# Sequence changes in a minibinder against poly(ADP-ribose) polymerase

Target, poly(ADP-ribose) polymerase, possibly a single domain: VFGFGQDVQICRYHQIYVMYHGTTVAAAIQIIMNGFSQSKDGMLGRGVYVSRNQDKAARYPLGDQSDQVILKLRVNVGKVKKIDRQYNLMQKTWHDHGYDTAWVPAYCGMVKSGLEEDCVWDPKRIKVVGIVQAPPGYLPQLQQLVARYKK

Starting minibinder, 86 residues: DDDEVQEEVLDIIEAILEENGFSGKADELLNQAMDEYPENGKKPKSKKEIVDALFDIFESIAKKYSDKFGIKDFETRRKKAKKKVQ

The predicted pose of the binder on its target:
Amino acid sequence: VFGFGQDVQICRYHQIYVMYHGTTVAAAIQIIMNGFSQSKDGMLGRGVYVSRNQDKAARYPLGDQSDQVILKLRVNVGKVKKIDRQYNLMQKTWHDHGYDTAWVPAYCGMVKSGLEEDCVWDPKRIKVVGIVQAPPGYLPQLQQLVARYKK
Amino acid sequence: DDDEVQEEVLDIIEAILEENGFSGKADELLNQAMDEYPENGKKPKSKKEIVDALFDIFESIAKKYSDKFGIKDFETRRKKAKKKVQ
Repeated sequence: VFGFGQDVQICRYHQIYVMYHGTTVAAAIQIIMNGFSQSKDGMLGRGVYVSRNQDKAARYPLGDQSDQVILKLRVNVGKVKKIDRQYNLMQKTWHDHGYDTAWVPAYCGMVKSGLEEDCVWDPKRIKVVGIVQAPPGYLPQLQQLVARYKK
Repeated sequence: DDDEVQEEVLDIIEAILEENGFSGKADELLNQAMDEYPENGKKPKSKKEIVDALFDIFESIAKKYSDKFGIKDFETRRKKAKKKVQ
């Protein structure tokens, strides 16, 4: 039955979203130069965890945020699986079923914060296009690094 | 290749939004446009169609937020973008 109770988001080629990722200065440098690496696990399983919501990204890294960097990204999401409740059958297996990105909508009861989250399987779908936040003194250097590597 | 065209068009549209009073909301409007991007059966078949599809969506969204949105400047930049992807 089309759309009813269905978590499949009909997504097509060339949908590119602005997303954000909060991290440390050291990790940001590695990501800008070398690209993202998949997390081995998480609520949505293996992949790269990013958010369309800057406030979600600003919660990371967990713990000490004195060297926080928030990366601005463009993400080609491919075929998206919406996951809007715990224990969805594809919560960690969406990629095995042909999806490129898993998406948790805002305020659907899956995350404590109520903030939107995406898990992208292939890091190559993600380009770093800017820096939203960096510690004092690092912003110009990181911006130049982004311009040089233009991923 | 088509991803490069889309990226360039998004850069242009982002600049237009910032120049026309949407500064601070450009990212949100870009994402809103992607939510409305035509699904299933409307995949652009050429670089120029990608330009048109993106500009159509952004024009529609911008009109919701400002009936004074500069349509002529938008069309001028659309035409330039289409020639550039030749």

The target site centres on strand residues Ile16, Tyr17, Val18 and Tyr20. Beside them lie Asn76, the positively charged Lys72, Arg74 and Lys127, and a loop bearing Tyr13, His14 and Gln15.

The binder's first helix sets Leu10 against target Ile16 and offers Glu7, Asp11 and Glu14 to the basic residues. Its second helix lays Asp27, Asn31, Met34 and Asp35 along the target segment from Gln15 to Tyr20. All structures and effects on binding described here are computed rather than measured.

## E39K

E39K on the binder raises predicted binding relative to the starting design. Glu39, in a binder loop, only grazes target Ile10, and Lys39 has no lasting partner, so direct contacts do not explain the gain. The change is carried forward.

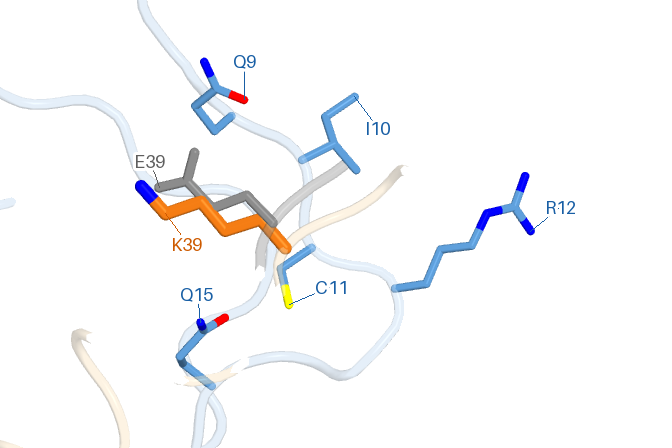
E39K with target Gln9, Ile10, Cys11, Arg12 and Gln15, showing the old side chain in gray, the new in orange and the target residues in blue. In every panel, a dashed line is a polar contact in that particular model; some don't hold up in repeat predictions, and the text doesn't count them.

## K43I

Following K43I, the binder is predicted to bind about as strongly as before. Loop residue Lys43 rests against target Tyr13 and makes a backbone hydrogen bond to it. Isoleucine scarcely reaches that tyrosine, but binder Gln6 gains a contact with target His14, which may offset the loss. Lys43 stays.

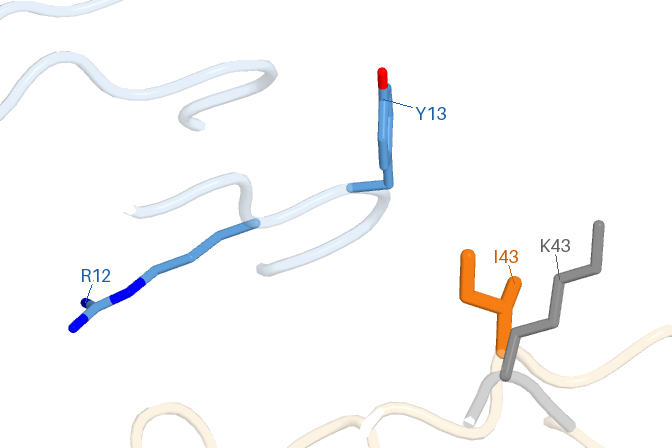
K43I with target Arg12 and Tyr13.

## D3K

Given D3K, the mutant is expected to fall short of the best design so far. Asp3, in the first helix, hydrogen-bonds to target Asn76, whereas lysine merely leans on it. Binder Gln6 and Glu7 also lose their packing against target Ile16 and Lys127, respectively. A lysine side chain cannot accept a hydrogen bond, and its charge may suit this basic surface poorly. Asp3 is retained.

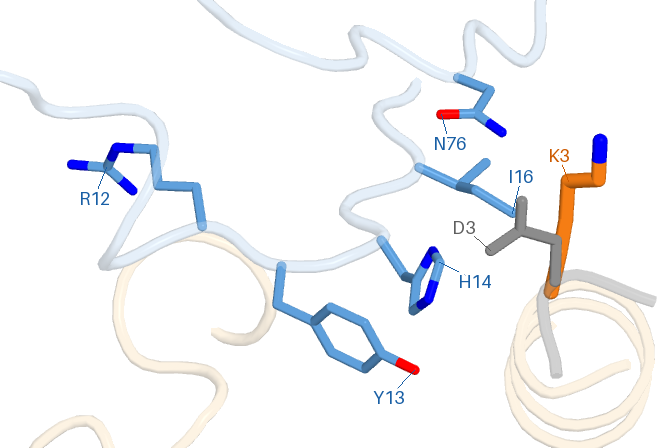
D3K with target Tyr13, His14, Ile16 and Asn76.

## E7Y + L10M + E14R + M34A

The computed verdict on E7Y + L10M + E14R + M34A is greatly reduced binding. In the best design so far, binder Glu7 forms a salt bridge with target Lys127, and binder Glu14 with target Lys72 and Arg74. Binder Leu10 and Met34 both touch target Ile16. The mutant cannot be placed reliably on the target. Removing two acids and adding an arginine opposite positive charges is a plausible cause, but no single change can be blamed. All four are dropped.

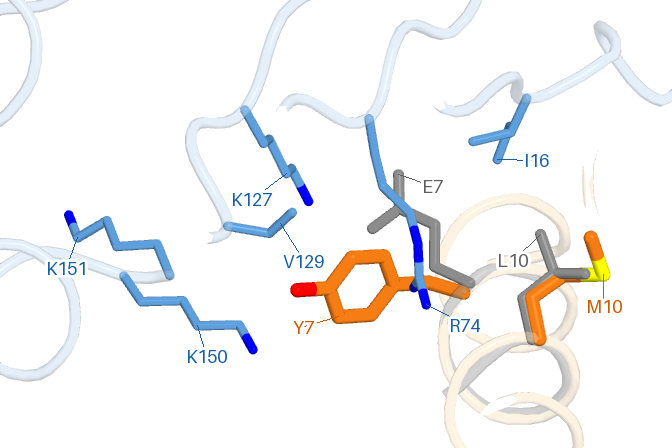
E7Y and L10M laid onto the earlier pose, with target Ile16, Arg74 and Lys127.

## D3Y + D11E + N31I + N40R

D3Y + D11E + N31I + N40R is predicted to be a large setback. Beforehand, binder Asp3 hydrogen-bonds to target Asn76, binder Asp11 pairs with target Arg74, and binder Asn31 hydrogen-bonds to the backbone of target Val18. Asn40, in a binder loop, has no regular partner. No dependable binding arrangement emerges afterwards, perhaps because several polar contacts are disturbed together. The set is discarded.

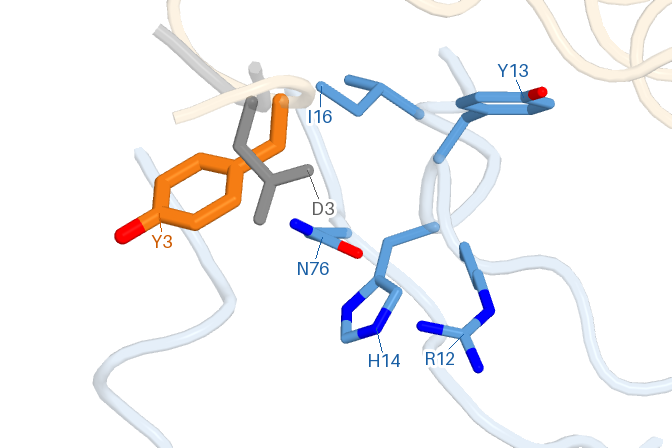
D3Y laid onto the earlier pose, with target His14, Ile16 and Asn76.

## N31M

N31M on the binder sends predicted binding far below that of the best design so far. From the second helix, Asn31 fits against target Tyr17 and Val18 while hydrogen-bonding to the latter's backbone. With methionine, the binder's position becomes uncertain. An exposed strand backbone offers polar groups that an amide can satisfy and a hydrophobic side chain cannot, which probably explains the loss and may also apply to N31I. Asn31 stays.

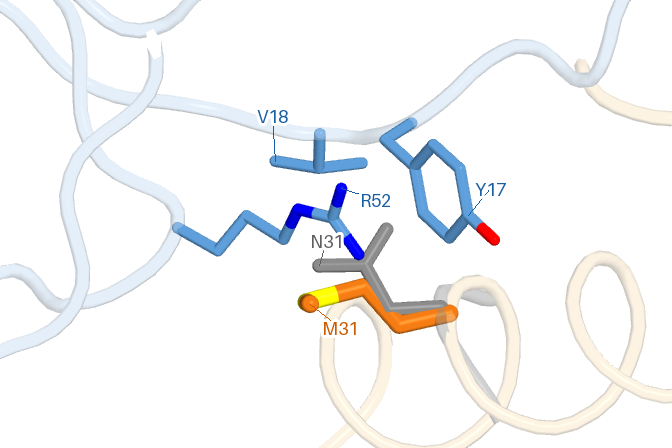
N31M laid onto the earlier pose, with target Tyr17, Val18 and Arg52.

## N40A

Following N40A, the binder is predicted to bind more weakly. Neither asparagine nor alanine at this loop position keeps in touch with the target, so the contacts leave the decline unexplained. The change is not kept.

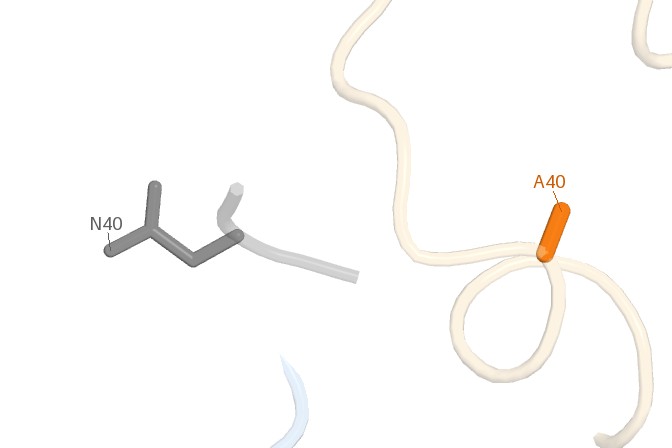
N40A with the old binder laid onto the new pose and no target residue close enough to draw.

## M34Y

Given M34Y, the mutant is expected to bind far less well than the best design so far. Met34, in the second helix, lies across target Gln15, Ile16 and Tyr17 and makes a backbone hydrogen bond to that glutamine. The tyrosine mutant yields no trustworthy model of the complex. Flexible methionine may follow this surface in a way that a broad, rigid ring cannot. Met34 is retained.

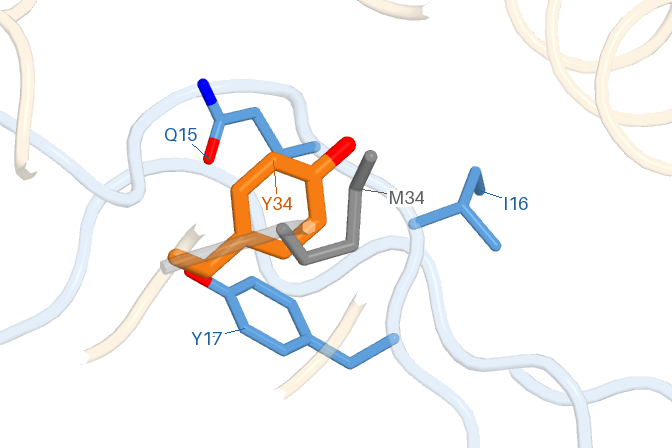
M34Y with target Gln15, Ile16 and Tyr17.

## I71E

The verdict on I71E is improved predicted binding. Position 71 lies in the binder's fourth helix, where neither side chain engages the target. Elsewhere, binder Asp35 gains a salt bridge with target Arg12. The benefit may therefore be indirect, through a small structural adjustment or a more negative charge on the binder. I71E joins E39K.

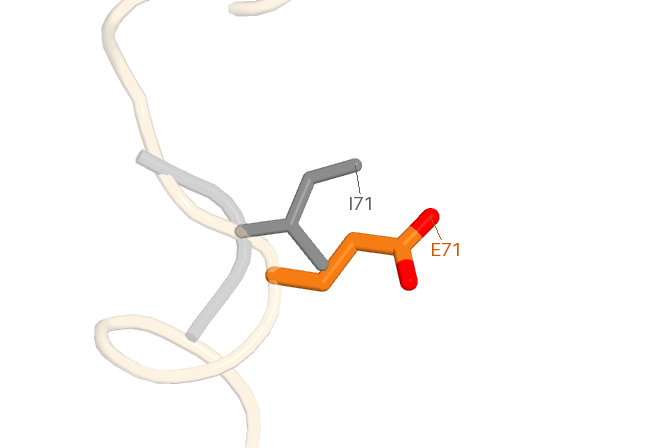
I71E, with no target residue close enough to draw.

## E7D + L10I + I12A + D67S

E7D + L10I + I12A + D67S is a predicted improvement. In the first helix, Glu7 touches target Ile16 and pairs with target Lys127, while the shorter Asp7 forms salt bridges with both Arg74 and Lys127 of the target. Binder Ile10 keeps leucine's contact with target Ile16 and adds one with target Arg74. Binder positions 12 and 67 have no persistent target contact before or after.

Elsewhere, binder Asp3 gains packing against target Asn76, and binder Leu30 loses its packing against target Val18. A better fit around target Arg74 could explain the gain, although no change is tested alone. All four are carried forward.

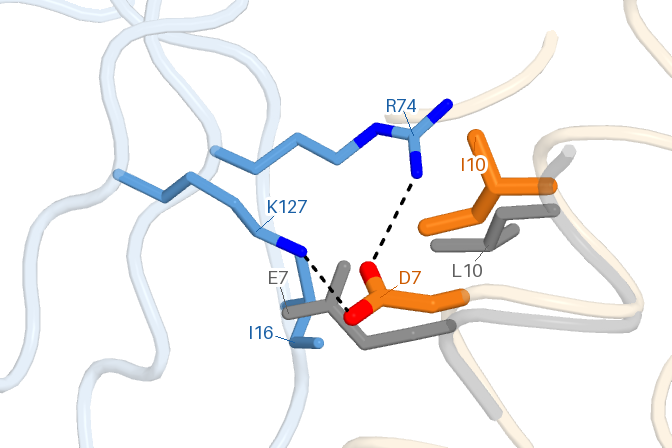
E7D and L10I with target Ile16, Arg74 and Lys127.

## S66A

S66A on the binder lowers predicted binding sharply relative to the best design so far. This loop position makes no sustained target contact with either residue, so the interface offers no explanation. The serine hydroxyl might help shape the binder's own loop. Ser66 stays.

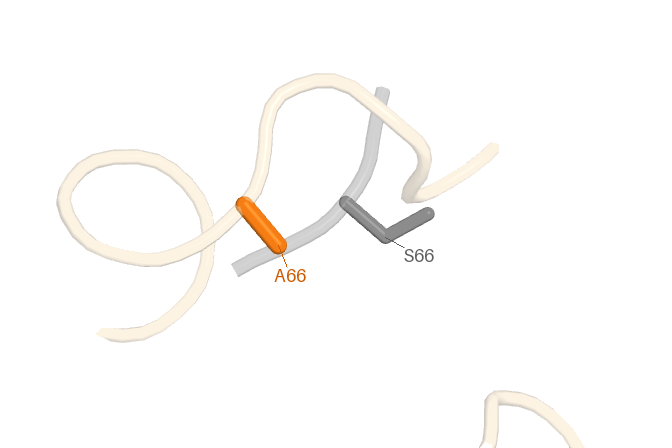
S66A, with no target residue near enough to show.

## P38A

Following P38A, the binder is expected to hold the target more weakly. Loop residue Pro38 sits against target Tyr13. Alanine touches target Gln15 instead, and binder Tyr37 loses its backbone hydrogen bond to that glutamine. Proline restricts backbone motion and may hold the loop in a shape that allows both original contacts. It is retained.

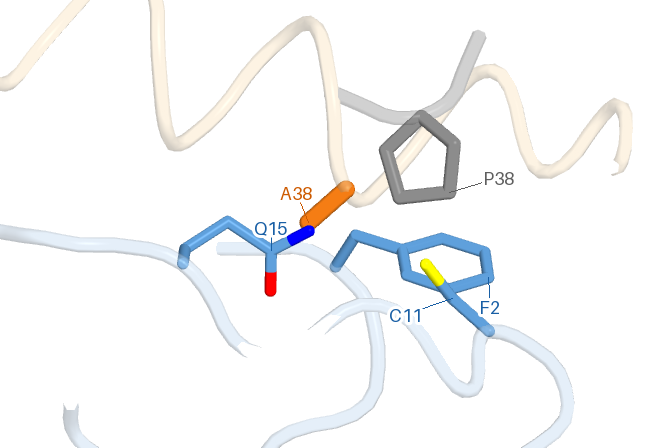
P38A with the old binder laid onto the new pose, beside target Phe2, Cys11 and Gln15.

## D3I + E14Q + Y37D + G41S

Given D3I + E14Q + Y37D + G41S, the mutant is expected to fall far short of the best design so far. The set removes the side chain that hydrogen-bonds to target Asn76, a charge that pairs with target Lys72 and Arg74, and the ring that rests on target Gln15. Binder Gly41, in a loop, has no stable partner to lose. The mutant's placement is unresolved, and the four effects cannot be separated. None is kept.

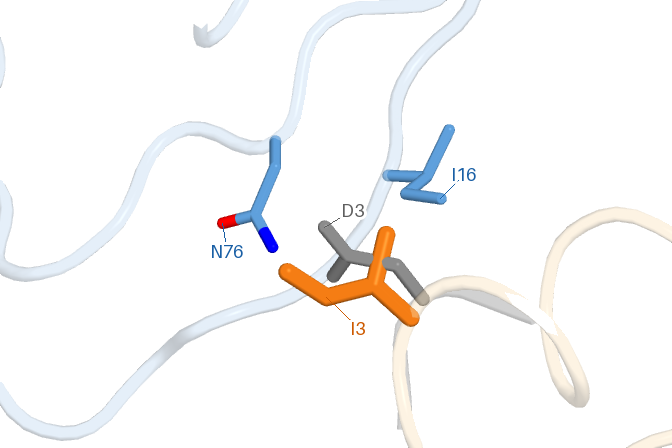
D3I laid onto the earlier pose, with target Ile16 and Asn76.

## I10T

The computed verdict on I10T is much weaker binding. Binder Ile10 touches target Ile16 and Arg74, but threonine keeps only the arginine contact, and the binder shifts. Its Asp3 loses both packing and hydrogen bond to target Asn76, its Gln6 loses packing against target Gln15, and its Pro44 meets target His14. Threonine is branched like isoleucine but smaller and polar. Since leucine and isoleucine both reach target Ile16, hydrophobic bulk here probably helps seat the first helix. Ile10 stays.

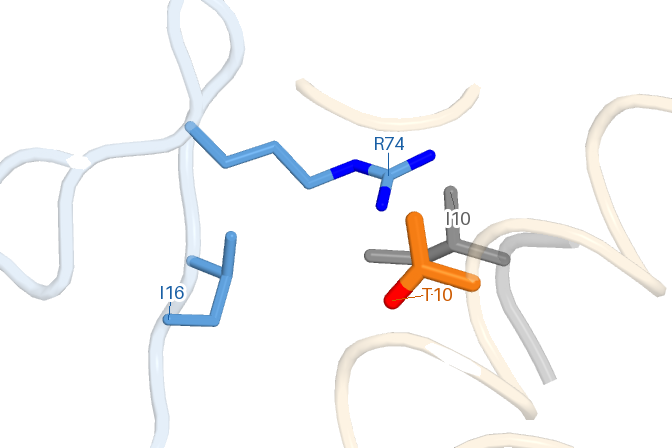
I10T with target Ile16 and Arg74.

## L30F + N31Y + D35E + N40F

L30F + N31Y + D35E + N40F is expected to be a major setback. Before the changes, binder Leu30 only brushes target Val18, binder Asn31 bonds to that residue's backbone, and binder Asp35 hydrogen-bonds to target Tyr17. Binder Asn40 has no consistent contact. Afterwards, no convincing complex is modelled. Losing the amide at position 31 would fit the N31M result, though crowding by the new rings may contribute. The set is dropped.

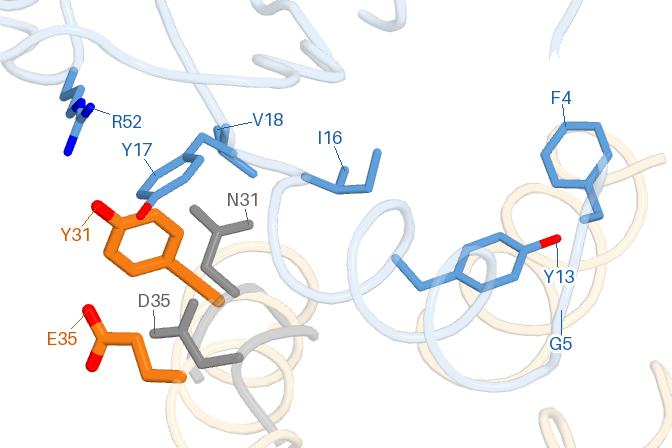
N31Y and D35E with target Tyr13, Ile16, Tyr17, Val18 and Arg52.

## D11N + E14A + D27N + D35E

D11N + E14A + D27N + D35E on the binder brings predicted binding far below that of the best design so far. Binder Asp11, Glu14 and Asp27 form a network of salt bridges with target Lys72 and Arg74. Binder Asp27 and Asp35 also hydrogen-bond to target Tyr20 and Tyr17, respectively. With three acids neutralised and a fourth lengthened, the mutant has no well-defined position on the target. Lost charge pairing is a likely cause, though no one acid is singled out. The changes are discarded.

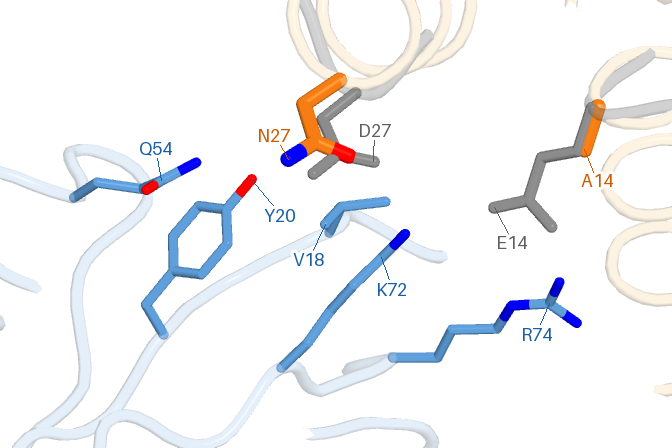
D27N and E14A laid onto the earlier pose, with target Val18, Tyr20, Lys72 and Arg74.

## The final design and what the target favors

The best design overall carries E7D + L10I + I12A + E39K + D67S + I71E. It is predicted to bind far better than the starting design, with a confidently modelled interface.

Final sequence: DDDEVQDEVIDAIEAILEENGFSGKADELLNQAMDEYPKNGKKPKSKKEIVDALFDIFESIAKKYSSKFGEKDFETRRKKAKKKVQ

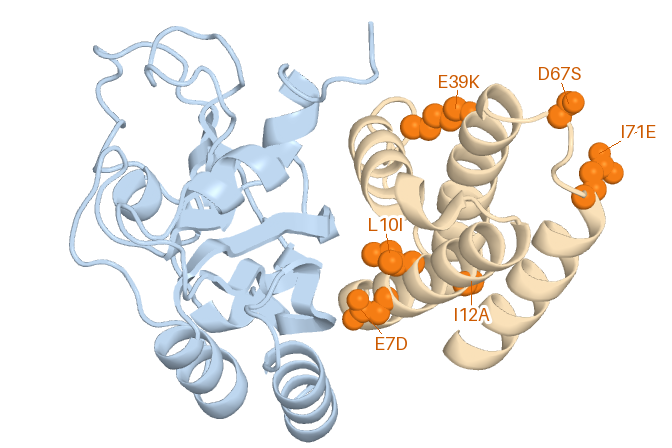
The final complex, with the target in pale blue, the binder in pale orange and the side chains that differ from the start as orange spheres.

The predictions favor a binder that combines a compact hydrophobic contact with acidic and hydrogen-bonding neighbours. Binder position 10 suits an aliphatic side chain such as isoleucine or leucine against target Ile16, and position 34 suits flexible methionine across target Gln15 and Tyr17. Position 31 favors asparagine, which can bond to the backbone of target Val18. Acids at binder positions 7, 11, 14 and 27 complement target Lys72, Arg74 and Lys127, although the evidence for them comes from combined changes. At the margins, binder Asp3 and Asp35 supply hydrogen bonds, while binder Tyr37 and Pro38 meet the target loop.

The predictions argue against a small polar residue at binder position 10, a hydrophobic one at 31, tyrosine at 34, lysine at 3, and stripping acids from the face opposite the basic patch. They also favor keeping binder Pro38, Asn40 and Ser66 and adopting Lys39 and Glu71. Of these five, only the proline steadily touches the target, so a lack of contact does not make a position free to change.